# Tuning a nanobody against an ArsR-type protein

The starting design is a nanobody of 125 residues, set against helices and connecting loops of its target, an HTH arsR-type domain-containing protein. Every complex described here is modeled, and every binding outcome is a prediction rather than a measurement.

Target sequence: MTLDIDAIHKALANPVRREILGWLREPYAHFSDQELPLDHGVCAGKIDAHCGLSQSTVSAHLAALQRAGLVTSKRVGQWVFFKRNEAVIQAFLEHMNTDL

Starting nanobody: QVQLVESGGGLVQPGGSLRLSCAASGFSFEYFGMNWVRQPPGKGLEWVSDINGDDGKTTYADSVEGRFTIIRDNDKKMVYLQMTSLKTEDTAVYYCARGLNGKSYFSLRRRGYYEGQGTQVTVSS

Computed backbone of the complex, before any changes:
């Protein structure tokens, strides 16, 4: 697995993106109002509503997280669902433990 | 941890005015949207107003539009609700909340996203 370390640092240098990752650790605690099963992840519209920011701003945050590999997305019908990428996050934490 | 402390409530006559305050701490306040919600006696929570974190855009429930104004001060980490032309139906405990629009707030209320005991507003003769 190849990490883009600089993209990960850049993505984590924003409190909204860190909060999104935290919420996605516990989707049943934060997004229980999602009618669609949380097995696929959290749909973009629920994340938008959770931030209190414009749709375009949250879309940019999710794109930055996805480009860094920190989240993955899955399209099911008209909906896009997001999950944490635990493999990338774990590899990044091991990298930090070793090099920092 | 996120802390939100509401104040400024009180007893006021119909037609009167009142300004509620919410002091925020424990998070990067300027990055998140803020809301006011209220709970009338014996009823569930009602969304009142929100203000976006990024563009400052405000929205209001139909029942308060034209009478209430939401304001934020990022330097002081404060949110205000300026209320005018108060009616008896505005009687409620008022809470501020971080980062939720009205629809999501109602769906997530059980998570404790409003952090204080709220502030009581009573509109009565």
């Amino acid at each position: 697995m190849t990490l883009d370390i600089d993209a990960i640092h850049k993505a984590l240098a924003n409190p909204v993106r860190r909060e999104i990752l935290g919420w996605l650790r516990e989707p049943y605690a934060h997004f229980s109002d999602q009618e669609l099963p949380l097995d696929h992840g959290v749909c973009a519209g629920k994340i938008d509503a959770h931030c209190g920011l414009s749709q375009s701003t949250v879309s940019a945050h999710l794109a930055a997280l996805q480009r860094a590999g920190l989240v993955t997305s899955k399209r099911v019908g008209q909906w896009v669902f997001f999950k944490r990428n635990e493999a990338v996050i774990q590899a990044f934490l091991e990298h930090m433990n070793t090099d920092l | 941890q996120v802390q939100l402390v509401e104040s400024g409530g009180g007893l006021v006559q119909p037609g009167g005015s009142l300004r509620l305050s919410c002091a925020a701490s424990g998070f990067s306040f300027e990055y998140f949207g803020m809301n006011w919600v209220r709970q009338p006696p014996g009823k569930g929570l009602e969304w009142v107003s929100d203000i976006n974190g990024d563009d400052g855009k405000t929205t209001y429930a139909d029942s308060v539009e034209g009478r209430f104004t939401i304001i934020r001060d990022n330097d002081k980490k404060m949110v205000y609700l300026q209320m005018t032309s108060l009616k008896t139906e505005d009687t409620a405990v008022y809470y501020c909340a971080r980062g939720l629009n009205g629809k999501s707030y109602f769906s997530l209320r059980r998570r404790g996203y409003y952090e204080g005991q709220g502030t009581q507003v009573t509109v009565s003769s």

Numbering runs sequentially along each chain, not by an antibody scheme. The binder's Ser28, Tyr31 and Phe32 cover a helical patch formed by target Pro15, Val16, Glu19 and Trp23, and binder Arg98 makes a salt bridge to that glutamate. Binder Gly33, Gly53 and Gly99 hydrogen-bond to the backbone around target Gly52, with binder Asp54 lying just beyond. Binder residues from Leu100 to Tyr113 reach target Ala29, His30, Asp33 and His50. Each trial is compared with the best design so far, called the working design.

1. What happens on changing the binder's aspartate 54 to alanine? The variant is predicted to bind worse, so aspartate stays. Asp54 rests against target Leu53, Ser54 and Thr57, hydrogen-bonding to the serine's backbone and to both hydroxyl side chains. Alanine's methyl group cannot accept those bonds, which may be why the variant has no reliable placement.

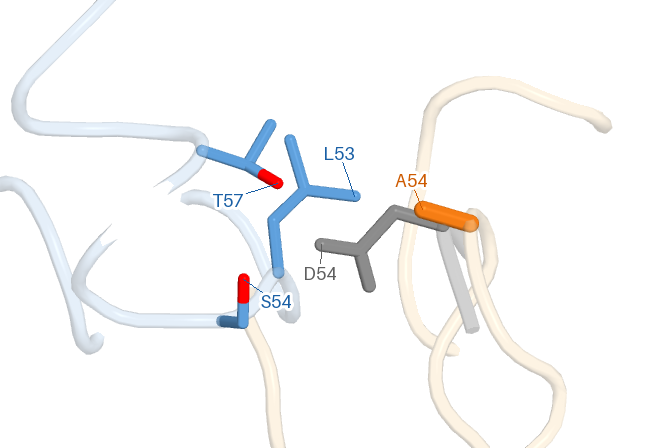
Aspartate 54 to alanine, laid onto the earlier pose, with the old side chain gray, the new one orange, and target Leu53, Ser54 and Thr57 blue. Here and below, any dashes link polar atoms that lie close in one sampled model; the description keeps to bonds found in a majority of the models.

2. How does serine 104 to lysine fare? Predicted binding is about the same, and the mutation is not kept. Ser104 only grazes target Asp33 and Ala49, and lysine finds no lasting partner despite its positive charge. Binder Tyr105 settles against target Ala49, without evident benefit.

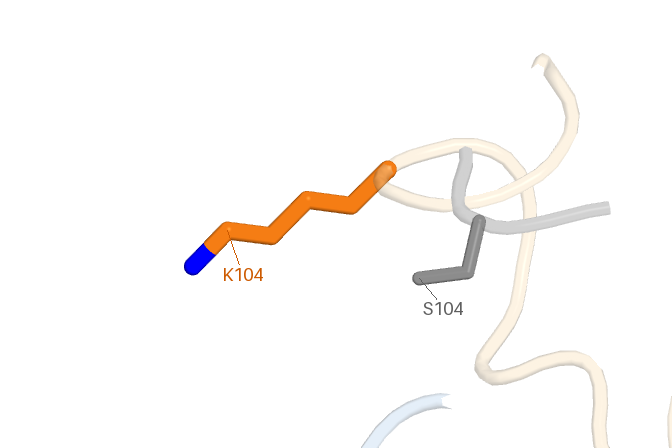
Serine 104 to lysine, with the old binder laid onto the new pose and no target residue near enough to draw.

3. What about asparagine 52 to lysine? This design is more likely to bind, by the model, and becomes the working design. Asparagine merely brushes target Gly52, Leu53 and Ser54, whereas lysine packs against Gly52 and Leu53, perhaps because its long hydrocarbon stem reaches farther. Binder Arg110 also gains contact with target His30, including a hydrogen bond to its backbone.

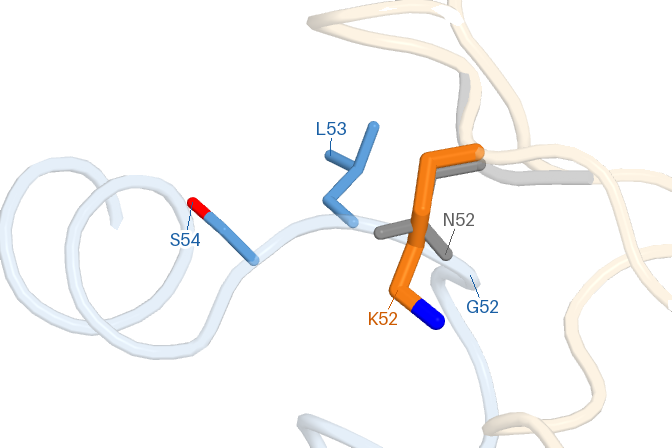
Asparagine 52 to lysine beside target Gly52, Leu53 and Ser54.

4. What comes of pairing aspartate 54 to serine with arginine 109 to histidine? The pair is expected to hurt badly and is dropped. No dependable pose emerges. Binder Arg109 has no steady target contact to lose, so suspicion falls on the loss of Asp54's hydrogen bonds to target Ser54 and Thr57. That fits the alanine result, though this trial cannot separate the mutations.

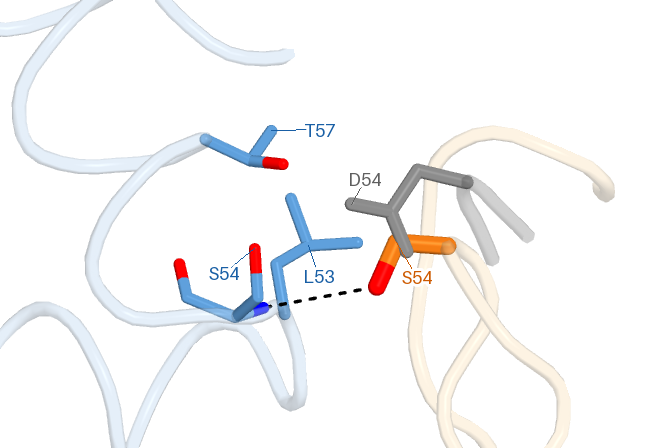
Aspartate 54 to serine, with target Leu53, Ser54 and Thr57.

5. Does glycine 99 to histidine make a difference? It is predicted to bind worse, and glycine remains. In the working design Gly99 only skims the target from Ala49 to Gly52. Histidine packs against target His50 and Cys51, and binder Arg111 picks up target Ala29. However, binder Asn101 loses its backbone hydrogen bond to target Ala49, and binder Arg110 lets go of target His30. The added bulk seems to cost its neighbors more than it contributes.

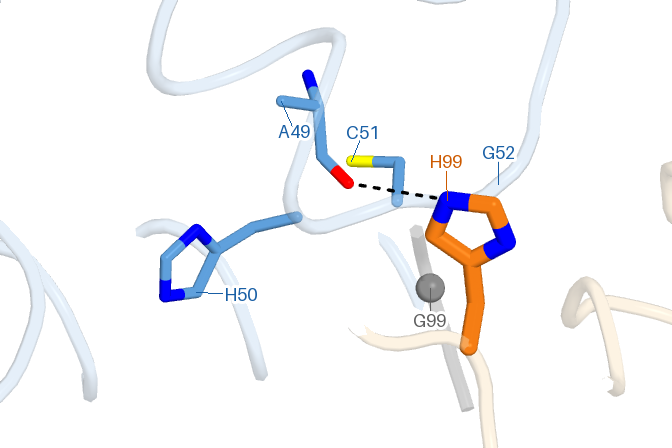
Glycine 99 to histidine next to target Ala49, His50, Cys51 and Gly52.

6. What does leucine 108 to serine do? By the model, binding is about as likely as before, so leucine stays. Although Leu108 meets target His50 in the starting design, it has no consistent contact in the working design, and neither does serine. Trading a greasy side chain for a polar one probably matters little when neither is engaged.

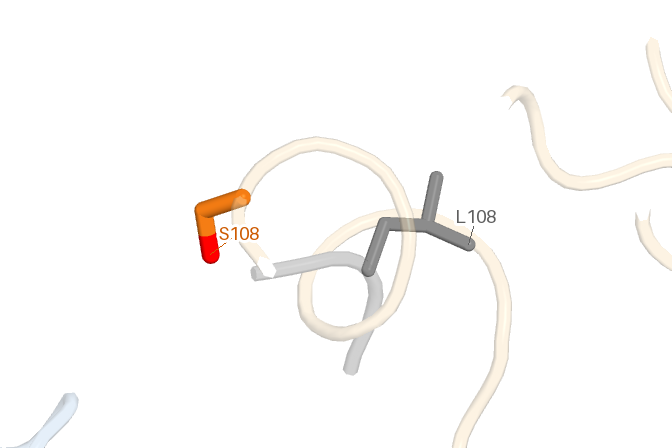
Leucine 108 to serine, with the old binder overlaid on the new pose and no target residue close enough to show.

7. How about phenylalanine 32 to leucine? The mutation is expected to hurt and is set aside. Phe32 lies against target Val16 and Glu19, while leucine meets Trp23 and Cys51 instead. Binder Ser28 also leaves target Pro15, and binder Asn101 and Arg110 lose their hydrogen bonds to the target backbone. The flat ring may help seat the whole nanobody in a way that leucine cannot.

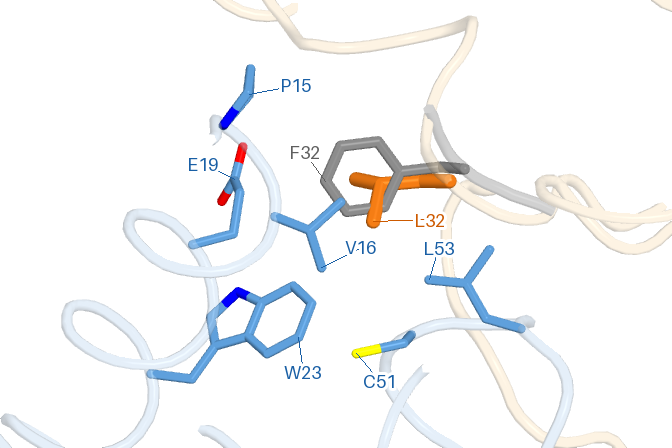
Phenylalanine 32 to leucine among target Pro15, Val16, Glu19, Trp23, Cys51 and Leu53.

8. What follows from glycine 33 to isoleucine? The model makes this variant far less likely to bind, and it is discarded. Gly33 bonds backbone to backbone with target Cys51 and Gly52, which requires a close approach. A branched side chain plausibly obstructs that approach or reshapes the loop, though the variant's pose is too uncertain to tell.

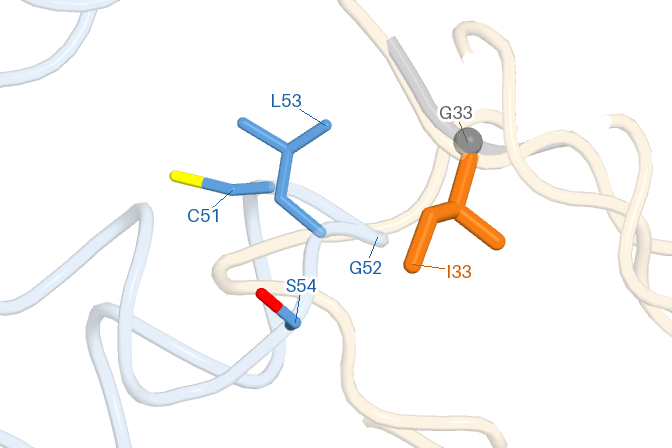
Glycine 33 to isoleucine, laid onto the earlier pose, with target Cys51, Gly52, Leu53 and Ser54.

9. What if phenylalanine 32 to glycine comes with tyrosine 105 to phenylalanine? Predicted binding is far worse, and neither is kept. The binder cannot be placed with confidence. Glycine removes the ring that covers target Val16 and Glu19, while binder Tyr105 has no stable contact beforehand. Position 32 is therefore the likelier cause, though the pairing leaves that unproven.

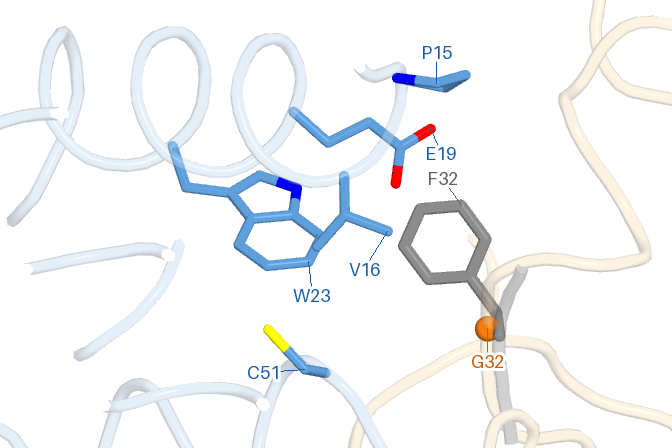
Phenylalanine 32 to glycine, with target Pro15, Val16, Glu19, Trp23 and Cys51.

10. Where does glycine 53 to phenylalanine lead? It is expected to hurt severely, so glycine is retained. Gly53 shares a backbone hydrogen bond with target Gly52, and with phenylalanine there is no convincing pose. Where two backbones meet this closely, there is probably no room for a large ring.

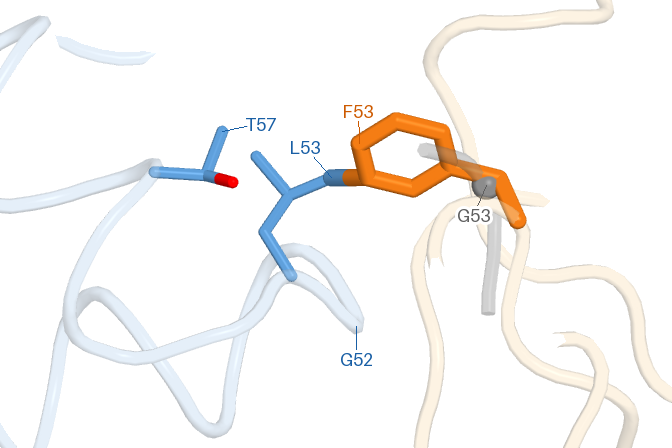
Glycine 53 to phenylalanine near target Gly52, Leu53 and Thr57.

11. How does phenylalanine 32 to isoleucine turn out? The variant is predicted to bind far worse, leaving the working design unchanged. No trustworthy arrangement replaces the ring's fit on target Val16 and Glu19. Isoleucine and leucine are both hydrophobic, so shape appears to matter here as well, and isoleucine's branch next to the backbone may be especially awkward.

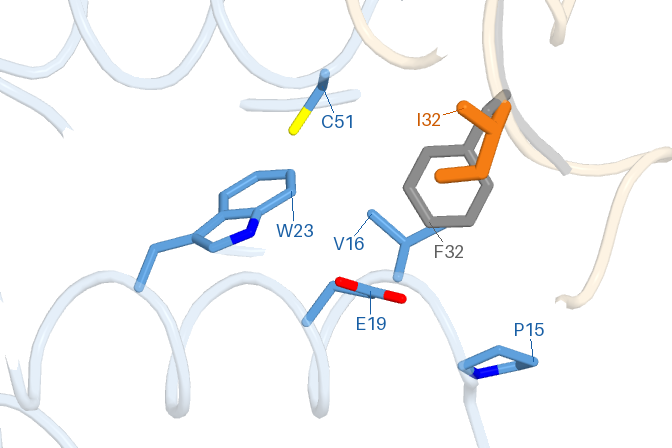
Phenylalanine 32 to isoleucine beside target Pro15, Val16, Glu19, Trp23 and Cys51.

12. What is the effect of lysine 52 to asparagine plus tyrosine 113 to phenylalanine? Binding becomes much less likely, by the model, and both are dropped. The first gives up lysine's packing on target Gly52 and Leu53, and the second removes the hydroxyl from a residue lightly touching target His30 and His50. This variant has no settled pose, yet differs from the starting design only at position 113. That suggests a role for the hydroxyl, since Tyr113 hydrogen-bonds to both histidines at the start.

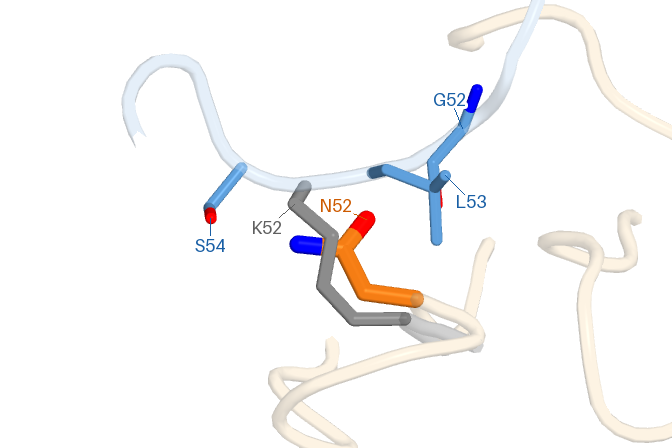
Lysine 52 to asparagine, with target Gly52, Leu53 and Ser54.

13. What do serine 28 to asparagine, leucine 100 to threonine and arginine 110 to leucine do together? They are expected to help, and all three enter the working design. Asn28 keeps the contact with target Pro15. Thr100 preserves the backbone hydrogen bond to target Ala49 and adds packing on target Gly52, while binder Phe32 gains target Cys51. Against that, Leu110 gives up arginine's hold on target His30, and binder Asn101 loses its bond to Ala49. A snugger fit around Cys51 and Gly52 may outweigh those losses, but no single mutation can take the credit.

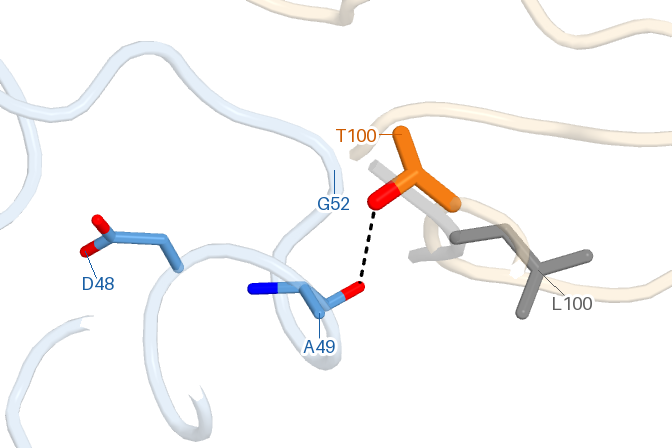
Leucine 100 to threonine beside target Asp48, Ala49 and Gly52.

14. How do threonine 100 to serine and leucine 110 to tyrosine fare? The result is predicted to bind better, and both are carried forward. Ser100 keeps the backbone bond to target Ala49 but no longer rests on target Gly52, which binder Lys52 now contacts again. Neither leucine nor tyrosine at 110 touches the target consistently. These contacts do not clearly explain the gain.

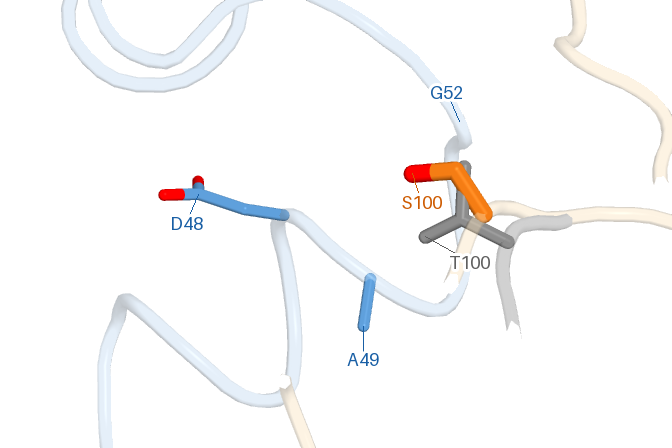
Threonine 100 to serine, with target Asp48, Ala49 and Gly52.

15. What about tyrosine 31 to leucine alongside phenylalanine 32 to tyrosine? This design is far less likely to bind, by the model, and is not adopted. Tyr31 covers target Pro15 and Val16, and Phe32 now nestles among target Val16, Glu19, Trp23 and Cys51. The variant lacks a credible pose. Losing one ring could uncover the patch, adding a hydroxyl to the other could crowd it, or both may matter.

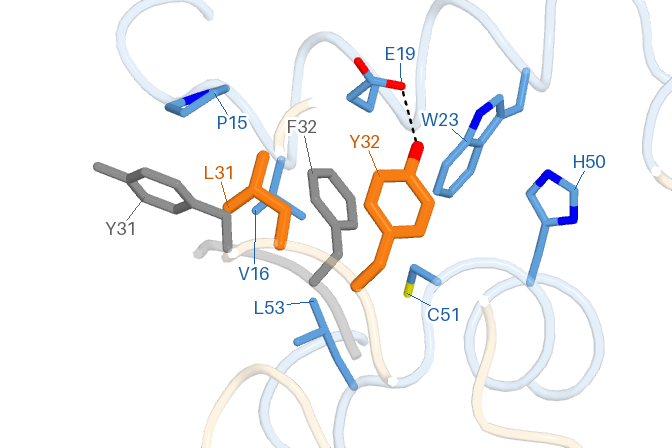
Tyrosine 31 to leucine and phenylalanine 32 to tyrosine, with target Pro15, Val16, Glu19, Trp23, His50, Cys51 and Leu53.

16. What happens with serine 100 to tyrosine and serine 107 to glutamine? Together they are expected to hurt greatly, so both serines stay. Tyr100 retains the backbone bond to target Ala49, but where Ser107 sits against target Asp33, glutamine only brushes Ala29, Ser32 and Asp33. The binder also shifts on the target, perhaps to accommodate one or both larger side chains.

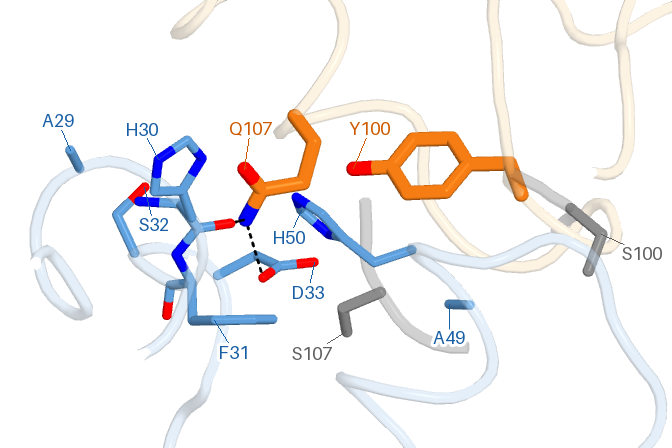
Serine 100 to tyrosine and serine 107 to glutamine, with target Ala29 through Asp33, Ala49 and His50.

The best design overall comes from trial 14. Relative to the start, it carries serine 28 to asparagine, asparagine 52 to lysine, leucine 100 to serine and arginine 110 to tyrosine. It is predicted to bind far better than the starting design, with moderate confidence in the modeled interface.

Final nanobody: QVQLVESGGGLVQPGGSLRLSCAASGFNFEYFGMNWVRQPPGKGLEWVSDIKGDDGKTTYADSVEGRFTIIRDNDKKMVYLQMTSLKTEDTAVYYCARGSNGKSYFSLRYRGYYEGQGTQVTVSS

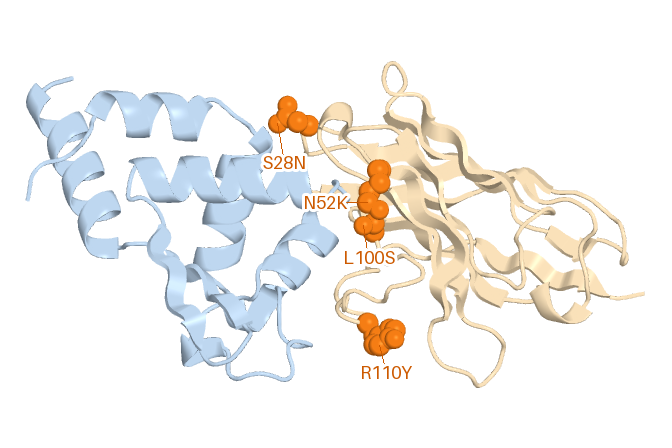
The whole final complex, with the target pale blue, the binder pale orange and the side chains that differ from the start as orange spheres.

So what does this target want? The predictions favor a binder whose backbone lies close against the target from Ala49 to Gly52. That means glycine at binder positions 33 and 53, glycine over histidine at 99, and probably a small residue such as serine at 100. Next door, they favor Lys52 packing on target Gly52 and Leu53, and Asp54 hydrogen-bonding to target Ser54 and Thr57.

On the helical patch, the preference is for phenylalanine at binder position 32, with Tyr31 beside it. Binder Arg98 keeps its salt bridge to target Glu19, though no trial tests it. Tyr31, Ser107 and Tyr113 look worth preserving on the evidence of paired mutations only, while positions 104 and 108 tolerate the changes tried. The predictions argue against adding bulk where the backbones meet, replacing the Phe32 ring with an aliphatic side chain, or removing the carboxylate of Asp54.